# Sequence changes in a minibinder against the exodeoxyribonuclease 7 small subunit

The target is the exodeoxyribonuclease 7 small subunit from Alphaproteobacteria.

Target sequence: MSDQTEMEKEISQMSFEQALEALEEIVDSLESGNVALEQSIQIYQRGNLLRLHCEAKLKDAQSKIEKITGEGDGGAGDGGAGDGENPGTEPLDIG

Starting binder sequence: SEEERLERQLERAQRAFEEARERIRSSGGSSEEETEAFIRAASRFLRAATLRIKYLFLQRLSQ

Computed backbone of the complex, before any changes:
């Protein structure tokens, strides 16, 4: 139960580059085909959280770029929850 | 454009992943072939998302 919260905390502390590298390692692991389903689900959950973290950082960076160029409204930059790219924004529930 | 191509690739991978998840749910996950297909679809989804993330990041840096 608390493992997902600890995973989220760990990931929230990662830089974009750290999260992207970790995400690539997860994809490589899943593509290898040597991972049991239960472990694959856990690894996918981590990969999905890393994906969301990377996307949040890109959205925040785009918001800041829009302020510099005068294109955007310059919101808080936290738009990951419930946005149009929301597959897997919630904790995974396979059941 | 390259951005549009990556978005289409991601959308296709996401649909395939959702379909594979539904098949696993329907079958109870007992088939080794369906388990492999689910994992393959999940990996393709994350790969497509990773490629799009990298592209968008590099575009922002070159801005």
């Amino acid at each position: 139960m608390s493992d997902q919260t600890e995973m989220e905390k760990e990931i929230s502390q990662m830089s974009f580059e750290q999260a992207l590298e970790a995400l690539e390692e997860i994809v490589d692991s899943l593509e290898s085909g040597n991972v049991a389903l239960e472990q694959s689900i856990q690894i996918y959950q981590r990969g999905n959280l890393l994906r969301l973290h990377c996307e949040a950082k890109l959205k925040d960076a785009q918001s800041k770029i829009e302020k510099i160029t005068g294109e955007g409204d310059g919101g808080a930059g936290d738009g990951g929850a419930g946005d149009g790219e929301n597959p897997g924004t919630e904790p995974l529930d396979i059941g | 454009s390259e951005e549009e191509r990556l978005e289409r690739q991601l959308e296709r991978a996401q649909r395939a992943f959702e379909e594979a998840r539904e098949r696993i749910r329907s079958s109870g996950g007992s088939s080794e072939e369906e388990t492999e297909a689910f994992i393959r679809a999940a990996s393709r989804f994350l790969r497509a998302a990773t490629l799009r993330i990298k592209y968008l990041f590099l575009q922002r840096l070159s801005q």

All structures and binding changes described here are computational predictions rather than experimental observations.

## Trial 1: Phe38Tyr, Ile39Val, Arg47Ala and Arg52Pro

With Phe38Tyr, Ile39Val, Arg47Ala and Arg52Pro, predicted binding is far weaker than for the starting design. The variant cannot be placed reliably on the target, so its contacts are unknown. Proline is a plausible cause, since at position 52 it would interrupt the backbone hydrogen bonding of the binder's second helix. The starting design remains the parent, meaning the best design so far, on which the next trial builds.

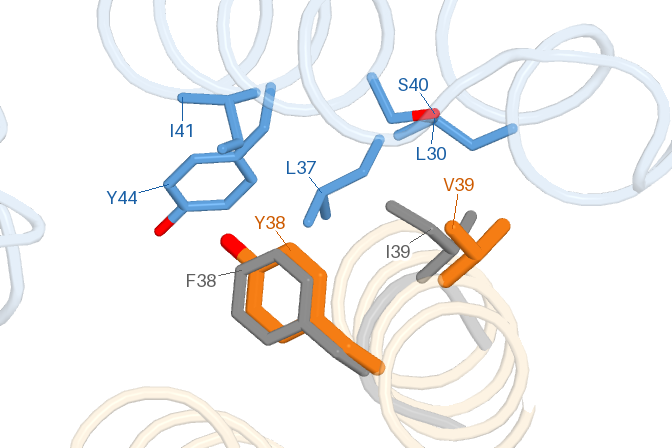
Ile39Val and Phe38Tyr overlaid on the parent's pose, with old side chains gray, new ones orange, and target residues including Leu37 and Ser40 blue. Only one of the repeated predictions is pictured each time, with dashes for its possible hydrogen bonds; the text follows the consensus of the predictions, so the two can differ.

## Trial 2: Thr50Ile

Thr50Ile is predicted to improve binding greatly. Threonine, in the second helix, rests against target Leu23, whereas isoleucine also reaches Glu24 and Val27. Nearby, binder Leu46 gains contact with target Val27. Replacing a hydroxyl with a larger hydrocarbon group probably covers this mostly nonpolar patch better and avoids burying a polar atom. This variant becomes the parent.

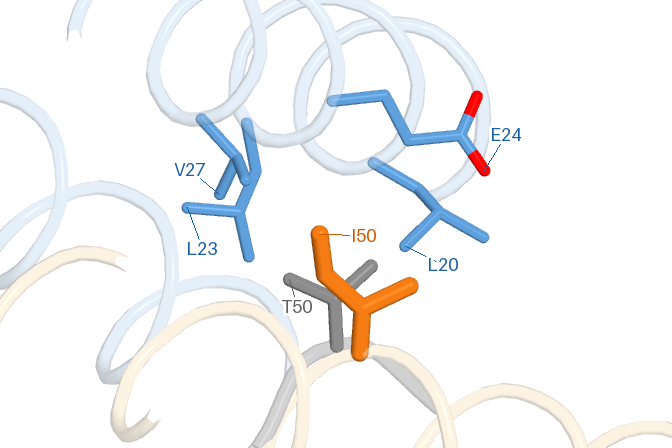
Thr50Ile beside target Leu20, Leu23, Glu24 and Val27.

## Trial 3: Ile24Met, Ile39Leu and Ser43Met

The combination of Ile24Met, Ile39Leu and Ser43Met ranks far worse and is discarded. In the parent, binder Ile24 meets target Leu37, while binder Ile39 and Ser43 share target Leu30. No dependable complex emerges for the variant, leaving the cause uncertain, although shape may matter here as much as hydrophobicity.

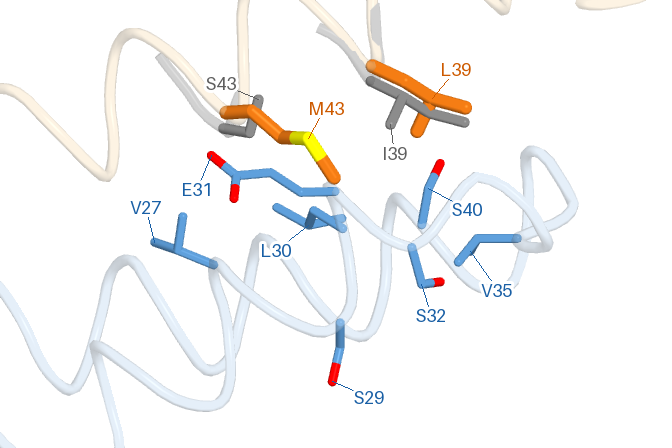
Ile39Leu and Ser43Met overlaid on the parent's pose, near target Leu30, Glu31, Val35 and Ser40.

## Trial 4: Glu18Asp, Ile24Val, Phe38Ile and Arg60Lys

Together, Glu18Asp, Ile24Val, Phe38Ile and Arg60Lys are computed to be unfavorable, and the parent stays. Binder Phe38 spans target Leu37, Ser40 and Ile41, but isoleucine retains only Leu37, which the shortened binder Val24 now merely grazes. Positions 18 and 60 make little contact before or after, so thinner packing around target Leu37 is the likelier explanation.

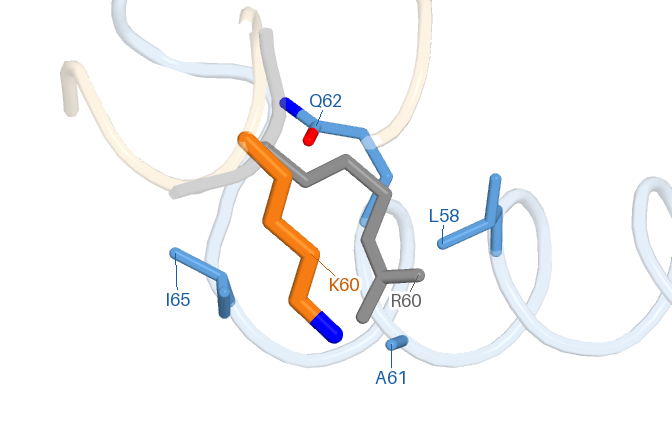
Arg60Lys near target Leu58 and Gln62, with the parent overlaid on the new pose.

## Trial 5: Gly29Tyr, Ala42Gly and Ser43Asp

A variant carrying Gly29Tyr, Ala42Gly and Ser43Asp is predicted to bind much worse and is dropped. Its placement is too uncertain to assign contacts. Losing glycine could strain the binder's loop, adding one could loosen the second helix, and aspartate would bring a charge beside target Leu30.

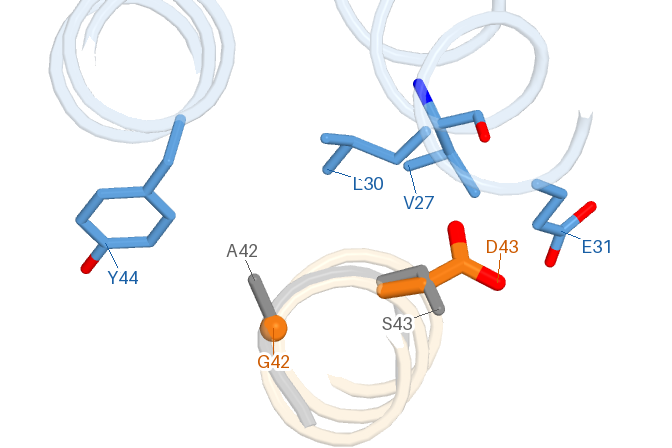
Ser43Asp and Ala42Gly overlaid on the parent's pose, near target Leu30, Glu31 and Tyr44.

## Trial 6: Ser43Arg

Ser43Arg alone ranks worse than the parent and is not kept. Arginine preserves serine's contact with target Leu30 and extends to Glu31 without forming a salt bridge, while binder Leu46 loses target Val27. A long side chain here may disturb neighboring packing more than its extra reach repays.

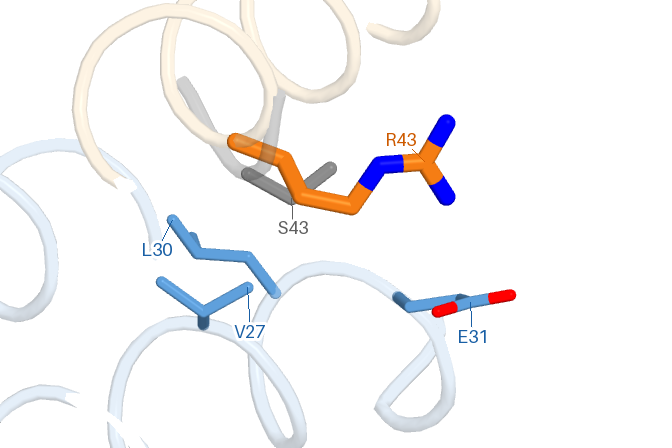
Ser43Arg beside target Val27, Leu30 and Glu31.

## Trial 7: Ile39Val, Arg47Gln and Arg60His

Predicted binding is essentially unchanged by Ile39Val, Arg47Gln and Arg60His, so the parent stands. Binder Val39 keeps target Leu30 but gives up Val35 and Ser40. At position 47, salt bridges to target Asp28 and Glu31 give way to a hydrogen bond with Glu31, while binder His60 settles against target Ala61 and Ile65. The gains and losses may cancel, or each may be small.

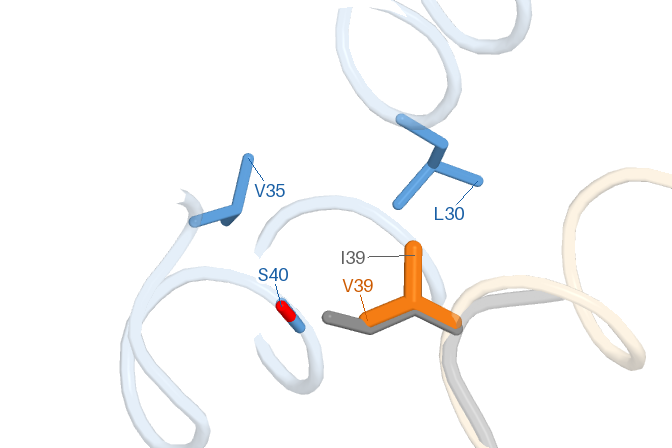
Ile39Val beside target Leu30, Val35 and Ser40.

## Trial 8: Gln14Arg, Thr35Ser and Phe38Tyr

With Gln14Arg, Thr35Ser and Phe38Tyr, predicted binding is stronger, and all three are carried forward. Binder Tyr38 covers target Leu37, Ser40 and Ile41 as phenylalanine does, and binder Ser35 still touches target Leu37. Arg14, replacing a first-helix glutamine with no lasting contact, approaches the like charge of target Arg51. These contacts do not explain the gain.

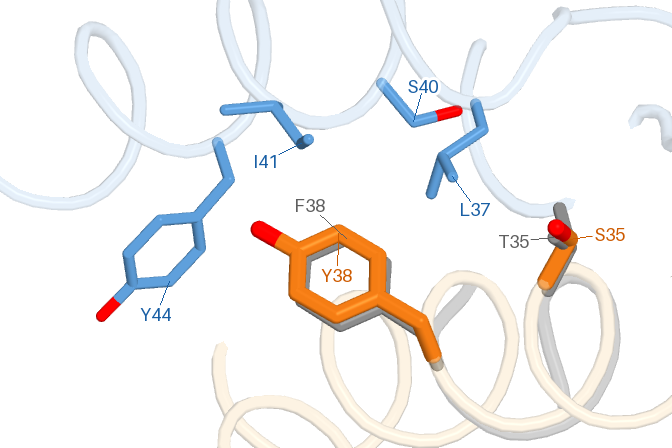
Phe38Tyr and Thr35Ser beside target Leu37, Ser40, Ile41 and Tyr44.

## Trial 9: Phe17Asn, Phe45Gln, Leu56Lys and Phe57Tyr

Phe17Asn, Phe45Gln, Leu56Lys and Phe57Tyr are predicted to impair binding severely and are set aside. Binder position 17 largely loses target Tyr44, position 45 loses target Arg51, and position 56 only skims target Leu58. New hydrogen bonds, from binder Gln45 to target Tyr44 and binder Tyr57 to target Glu17, apparently cannot replace the nonpolar packing, perhaps because water already satisfies these groups in the unbound proteins.

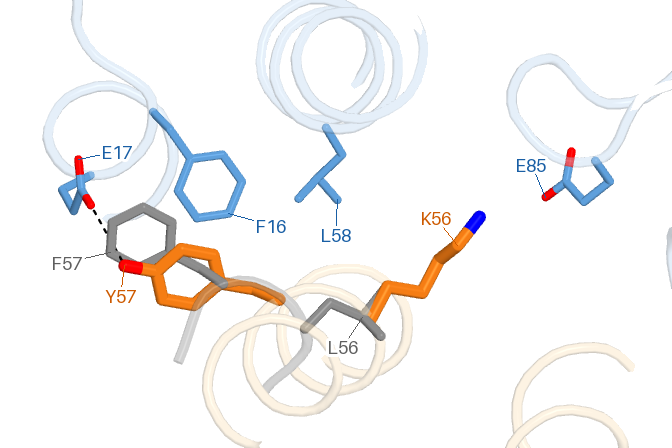
Phe57Tyr and Leu56Lys beside target Phe16, Glu17 and Leu58.

## Trial 10: Arg21Gln, Ser30Pro, Arg47Ala and Arg60Leu

The set of Arg21Gln, Ser30Pro, Arg47Ala and Arg60Leu is computed to be favorable and gives the new parent. Where binder Arg60 only brushes target Gln62, leucine lies against Gln62 and Ile65. Binder Pro30 adds contact with target Leu37 and may stiffen the loop, while position 21 stays peripheral. Ala47 forfeits the salt bridges to target Asp28 and Glu31, which therefore appear dispensable. Added nonpolar contact is a reasonable explanation, though no single change can be credited.

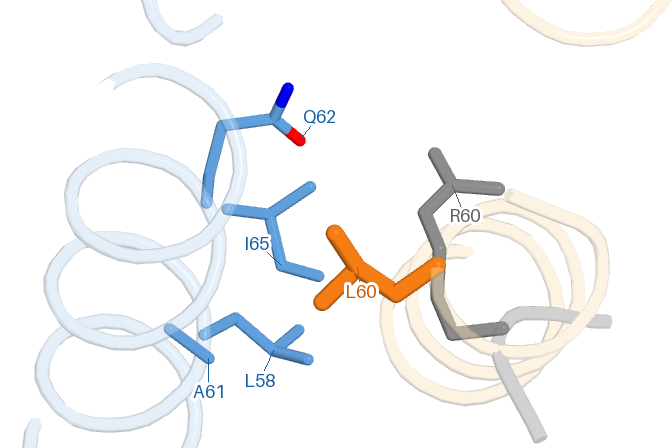
Arg60Leu beside target Leu58, Ala61, Gln62 and Ile65.

## Trial 11: Phe45Glu, Ile50Glu, Phe57Leu and Gln63Ile

After Phe45Glu, Ile50Glu, Phe57Leu and Gln63Ile, the design ranks far worse, and the parent is retained. The binder shifts on the target. Its Glu50 loses target Val27 and sits near the negative charge of target Glu24, while its Glu45 hydrogen-bonds to target Tyr44 but loses Arg51. Binder Leu57 keeps phenylalanine's partners, and Ile63 has none. Placing carboxylates at formerly hydrophobic positions is probably the main cost.

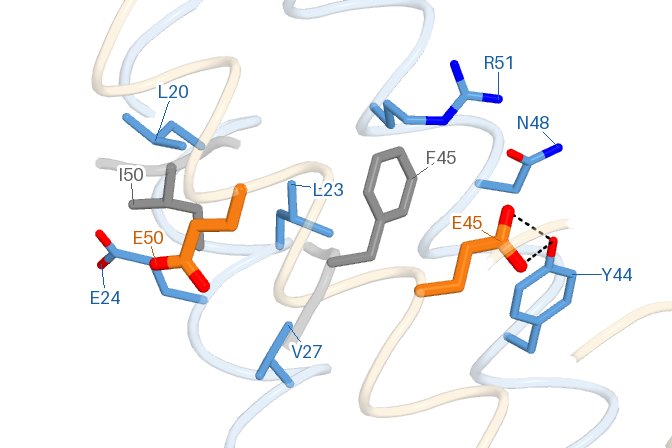
Ile50Glu and Phe45Glu beside target Leu23, Glu24, Val27, Tyr44 and Arg51.

## Trial 12: Tyr38Phe, Phe57Trp and Leu60Asp

The variant with Tyr38Phe, Phe57Trp and Leu60Asp is predicted to bind worse and is not adopted. Binder position 38 loses target Ser40, and the larger Trp57 finds no partners beyond target Phe16 and Leu58. Binder Asp60 loses target Gln62 and puts a charge against nonpolar Ile65. Any of the three could contribute.

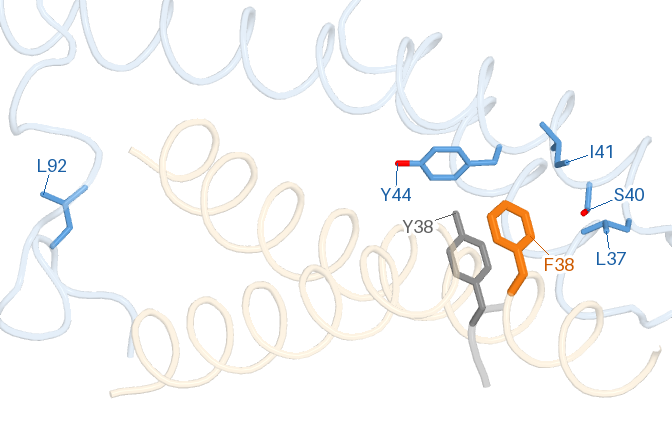
Tyr38Phe beside target Leu37, Ser40, Ile41 and Tyr44.

## Trial 13: Leu46Ala

Leu46Ala by itself makes predicted binding far weaker, so leucine stays. From the middle of the second helix, leucine contacts target Leu23, Tyr44 and Gly47, whereas alanine scarcely reaches target Leu23 and Val27. Binder Phe45 and Ile53 also lose contacts. Because target Gly47 has no side chain, it probably leaves a hollow that leucine fills and alanine cannot.

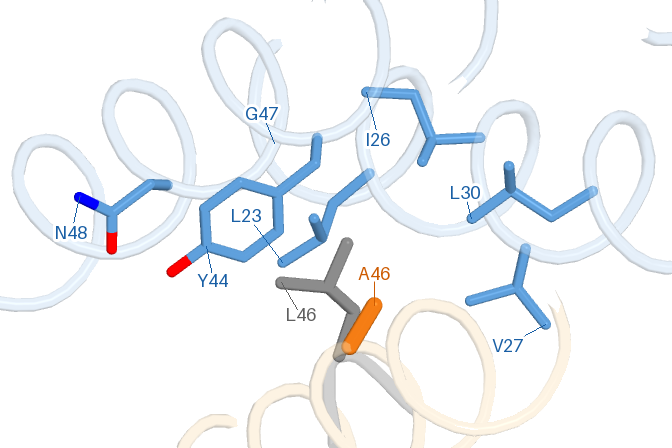
Leu46Ala beside target Leu23, Val27, Tyr44 and Gly47.

## Trial 14: Glu18Lys, Arg25Ser, Ala49Tyr and Ile50Tyr

Glu18Lys, Arg25Ser, Ala49Tyr and Ile50Tyr are computed to be strongly unfavorable and are discarded. Positions 18 and 25 stay clear of the target. Binder Tyr49 adds hydrogen bonds to target Arg51 and Glu55, while binder Tyr50 bonds to target Glu24 but leaves Val27. Meanwhile, binder Lys54 loses both target Leu20 and its salt bridge to Glu24. The bulky rings may make their contacts at the expense of a better existing fit.

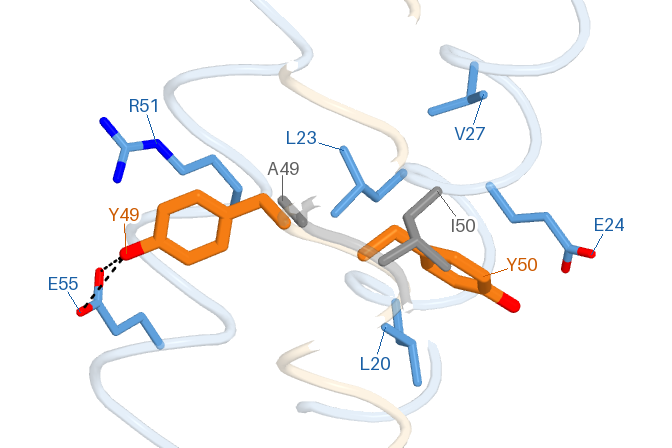
Ile50Tyr and Ala49Tyr beside target Leu20, Leu23, Glu24, Arg51 and Glu55.

## Trial 15: Leu60Ile

Leu60Ile ranks about level with the parent, which is kept. The side chain retains target Ile65 and exchanges Gln62 for Leu58. This site near the helix end seems to accept either branched hydrophobic shape.

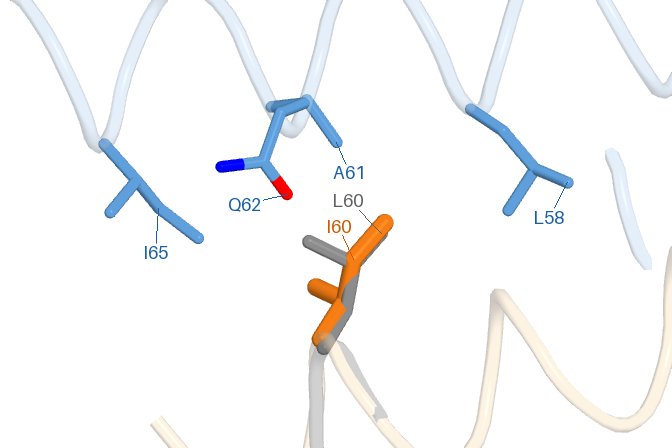
Leu60Ile beside target Leu58, Ala61, Gln62 and Ile65.

## Trial 16: Arg14Glu, Gln21Arg and Ser26Arg

Arg14Glu, Gln21Arg and Ser26Arg are computed to be roughly neutral and are not carried forward. Glutamate removes the like-charge pairing with target Arg51 but forms no stable contact. Binder position 21 still only grazes target Tyr44, and position 26 remains uninvolved. Charge at these first-helix sites appears to matter little.

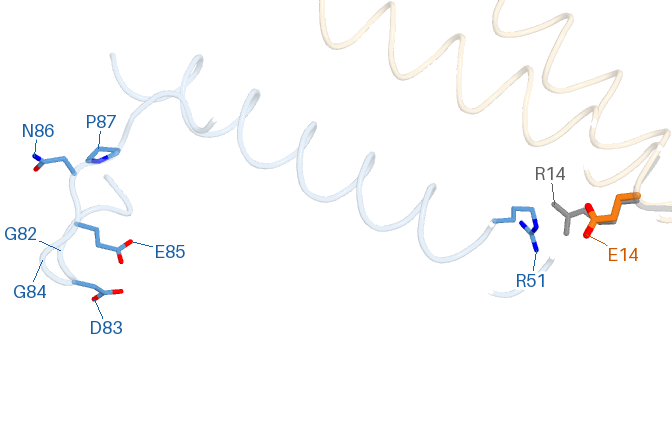
Arg14Glu with target Arg51 and the stretch from Gly82 to Pro87.

## Trial 17: Arg14Ile, Phe17Gly and Leu60Val

With Arg14Ile, Phe17Gly and Leu60Val, the design is predicted to bind far worse, leaving the parent in place. Binder Ile14 has no steady partner, and Gly17 loses the ring's contact with target Tyr44. The binder shifts, its Ile24 leaving target Leu37 and its Val60 meeting target Leu92 instead of Gln62 and Ile65. Glycine is a likely contributor, since it removes packing and tends to destabilize helices.

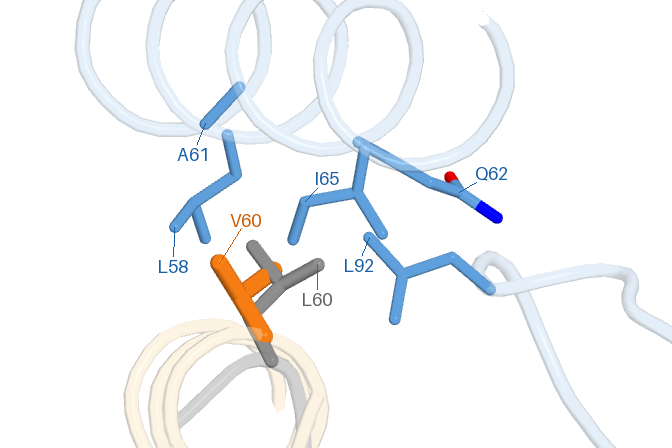
Leu60Val with target Leu58, Gln62, Ile65 and Leu92.

## Trial 18: Leu10Ile, Arg25Lys, Ala42Leu and Ala47Gly

Combining Leu10Ile, Arg25Lys, Ala42Leu and Ala47Gly is predicted to impair binding, and none is kept. Positions 10, 25 and 47 have little or no target contact either way. Unlike alanine, binder Leu42 presses against target Leu30, Ser40 and Tyr44, but binder Phe45 and Leu46 both lose that tyrosine. Leucine may crowd out these neighbors, and glycine may weaken the helix.

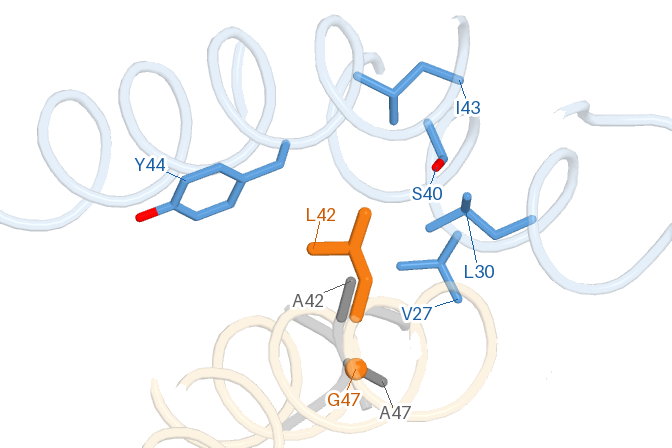
Ala42Leu and Ala47Gly beside target Val27, Leu30, Ser40 and Tyr44.

## Trial 19: Glu18Lys, Ala42Ser, Ala47Pro and Leu60Ala

The design bearing Glu18Lys, Ala42Ser, Ala47Pro and Leu60Ala ranks far worse and is dropped. There is no trustworthy bound arrangement to inspect. Proline probably disrupts the second helix, as suspected in trial 1, and alanine at position 60 would offer less surface to target Gln62 and Ile65.

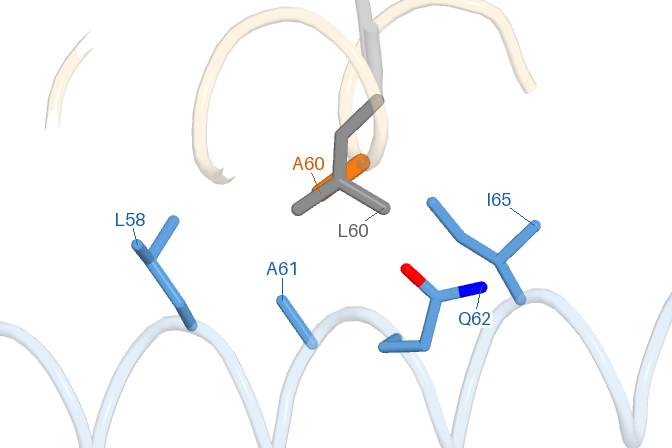
Leu60Ala overlaid on the parent's pose, near target Leu58, Ala61, Gln62 and Ile65.

## The resulting design and what the target favors

The best design is the parent established in trial 10, which carries Gln14Arg, Arg21Gln, Ser30Pro, Thr35Ser, Phe38Tyr, Arg47Ala, Thr50Ile and Arg60Leu. It is predicted to bind far better than the starting design, and its interface is modelled with confidence.

Final binder sequence: SEEERLERQLERARRAFEEAQERIRSSGGPSEEESEAYIRAASRFLAAAILRIKYLFLQLLSQ

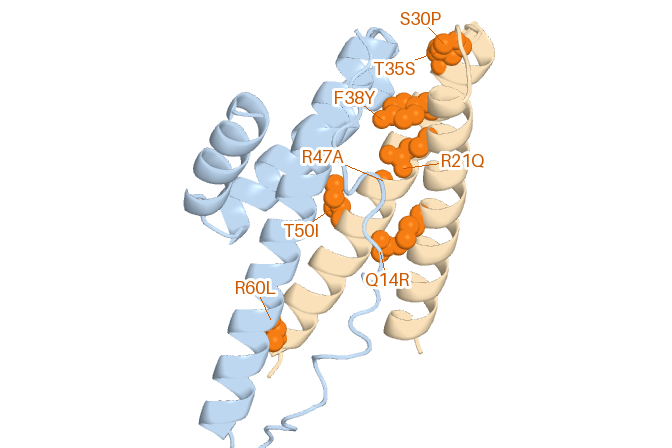
The final complex, with the target pale blue, the binder pale orange and side chains that differ from the start as orange spheres.

The predictions favor an unbroken second helix with a closely fitted hydrophobic face. Single changes give the clearest evidence: binder Leu46 against target Leu23, Tyr44 and Gly47, and binder Ile50 against target Leu23, Glu24 and Val27. Further along, binder Ile53, Leu56 and Phe57 cover the patch around target Phe16 and Leu58, binder Lys54 pairs with target Glu24, and position 60 takes leucine or isoleucine against target Ile65.

Grouped changes suggest, less firmly, keeping binder Phe17 and Phe45 against target Tyr44, and an aromatic residue at position 38 alongside binder Ile24 and Pro30 around target Leu37. Small side chains appear to suit binder positions 42, 43 and 49, and position 47 needs no salt bridge.

The predictions argue against proline or glycine within the helices, against shortened or charged replacements for the central hydrophobic residues, and against bulky or polar side chains that gain contacts by displacing existing packing.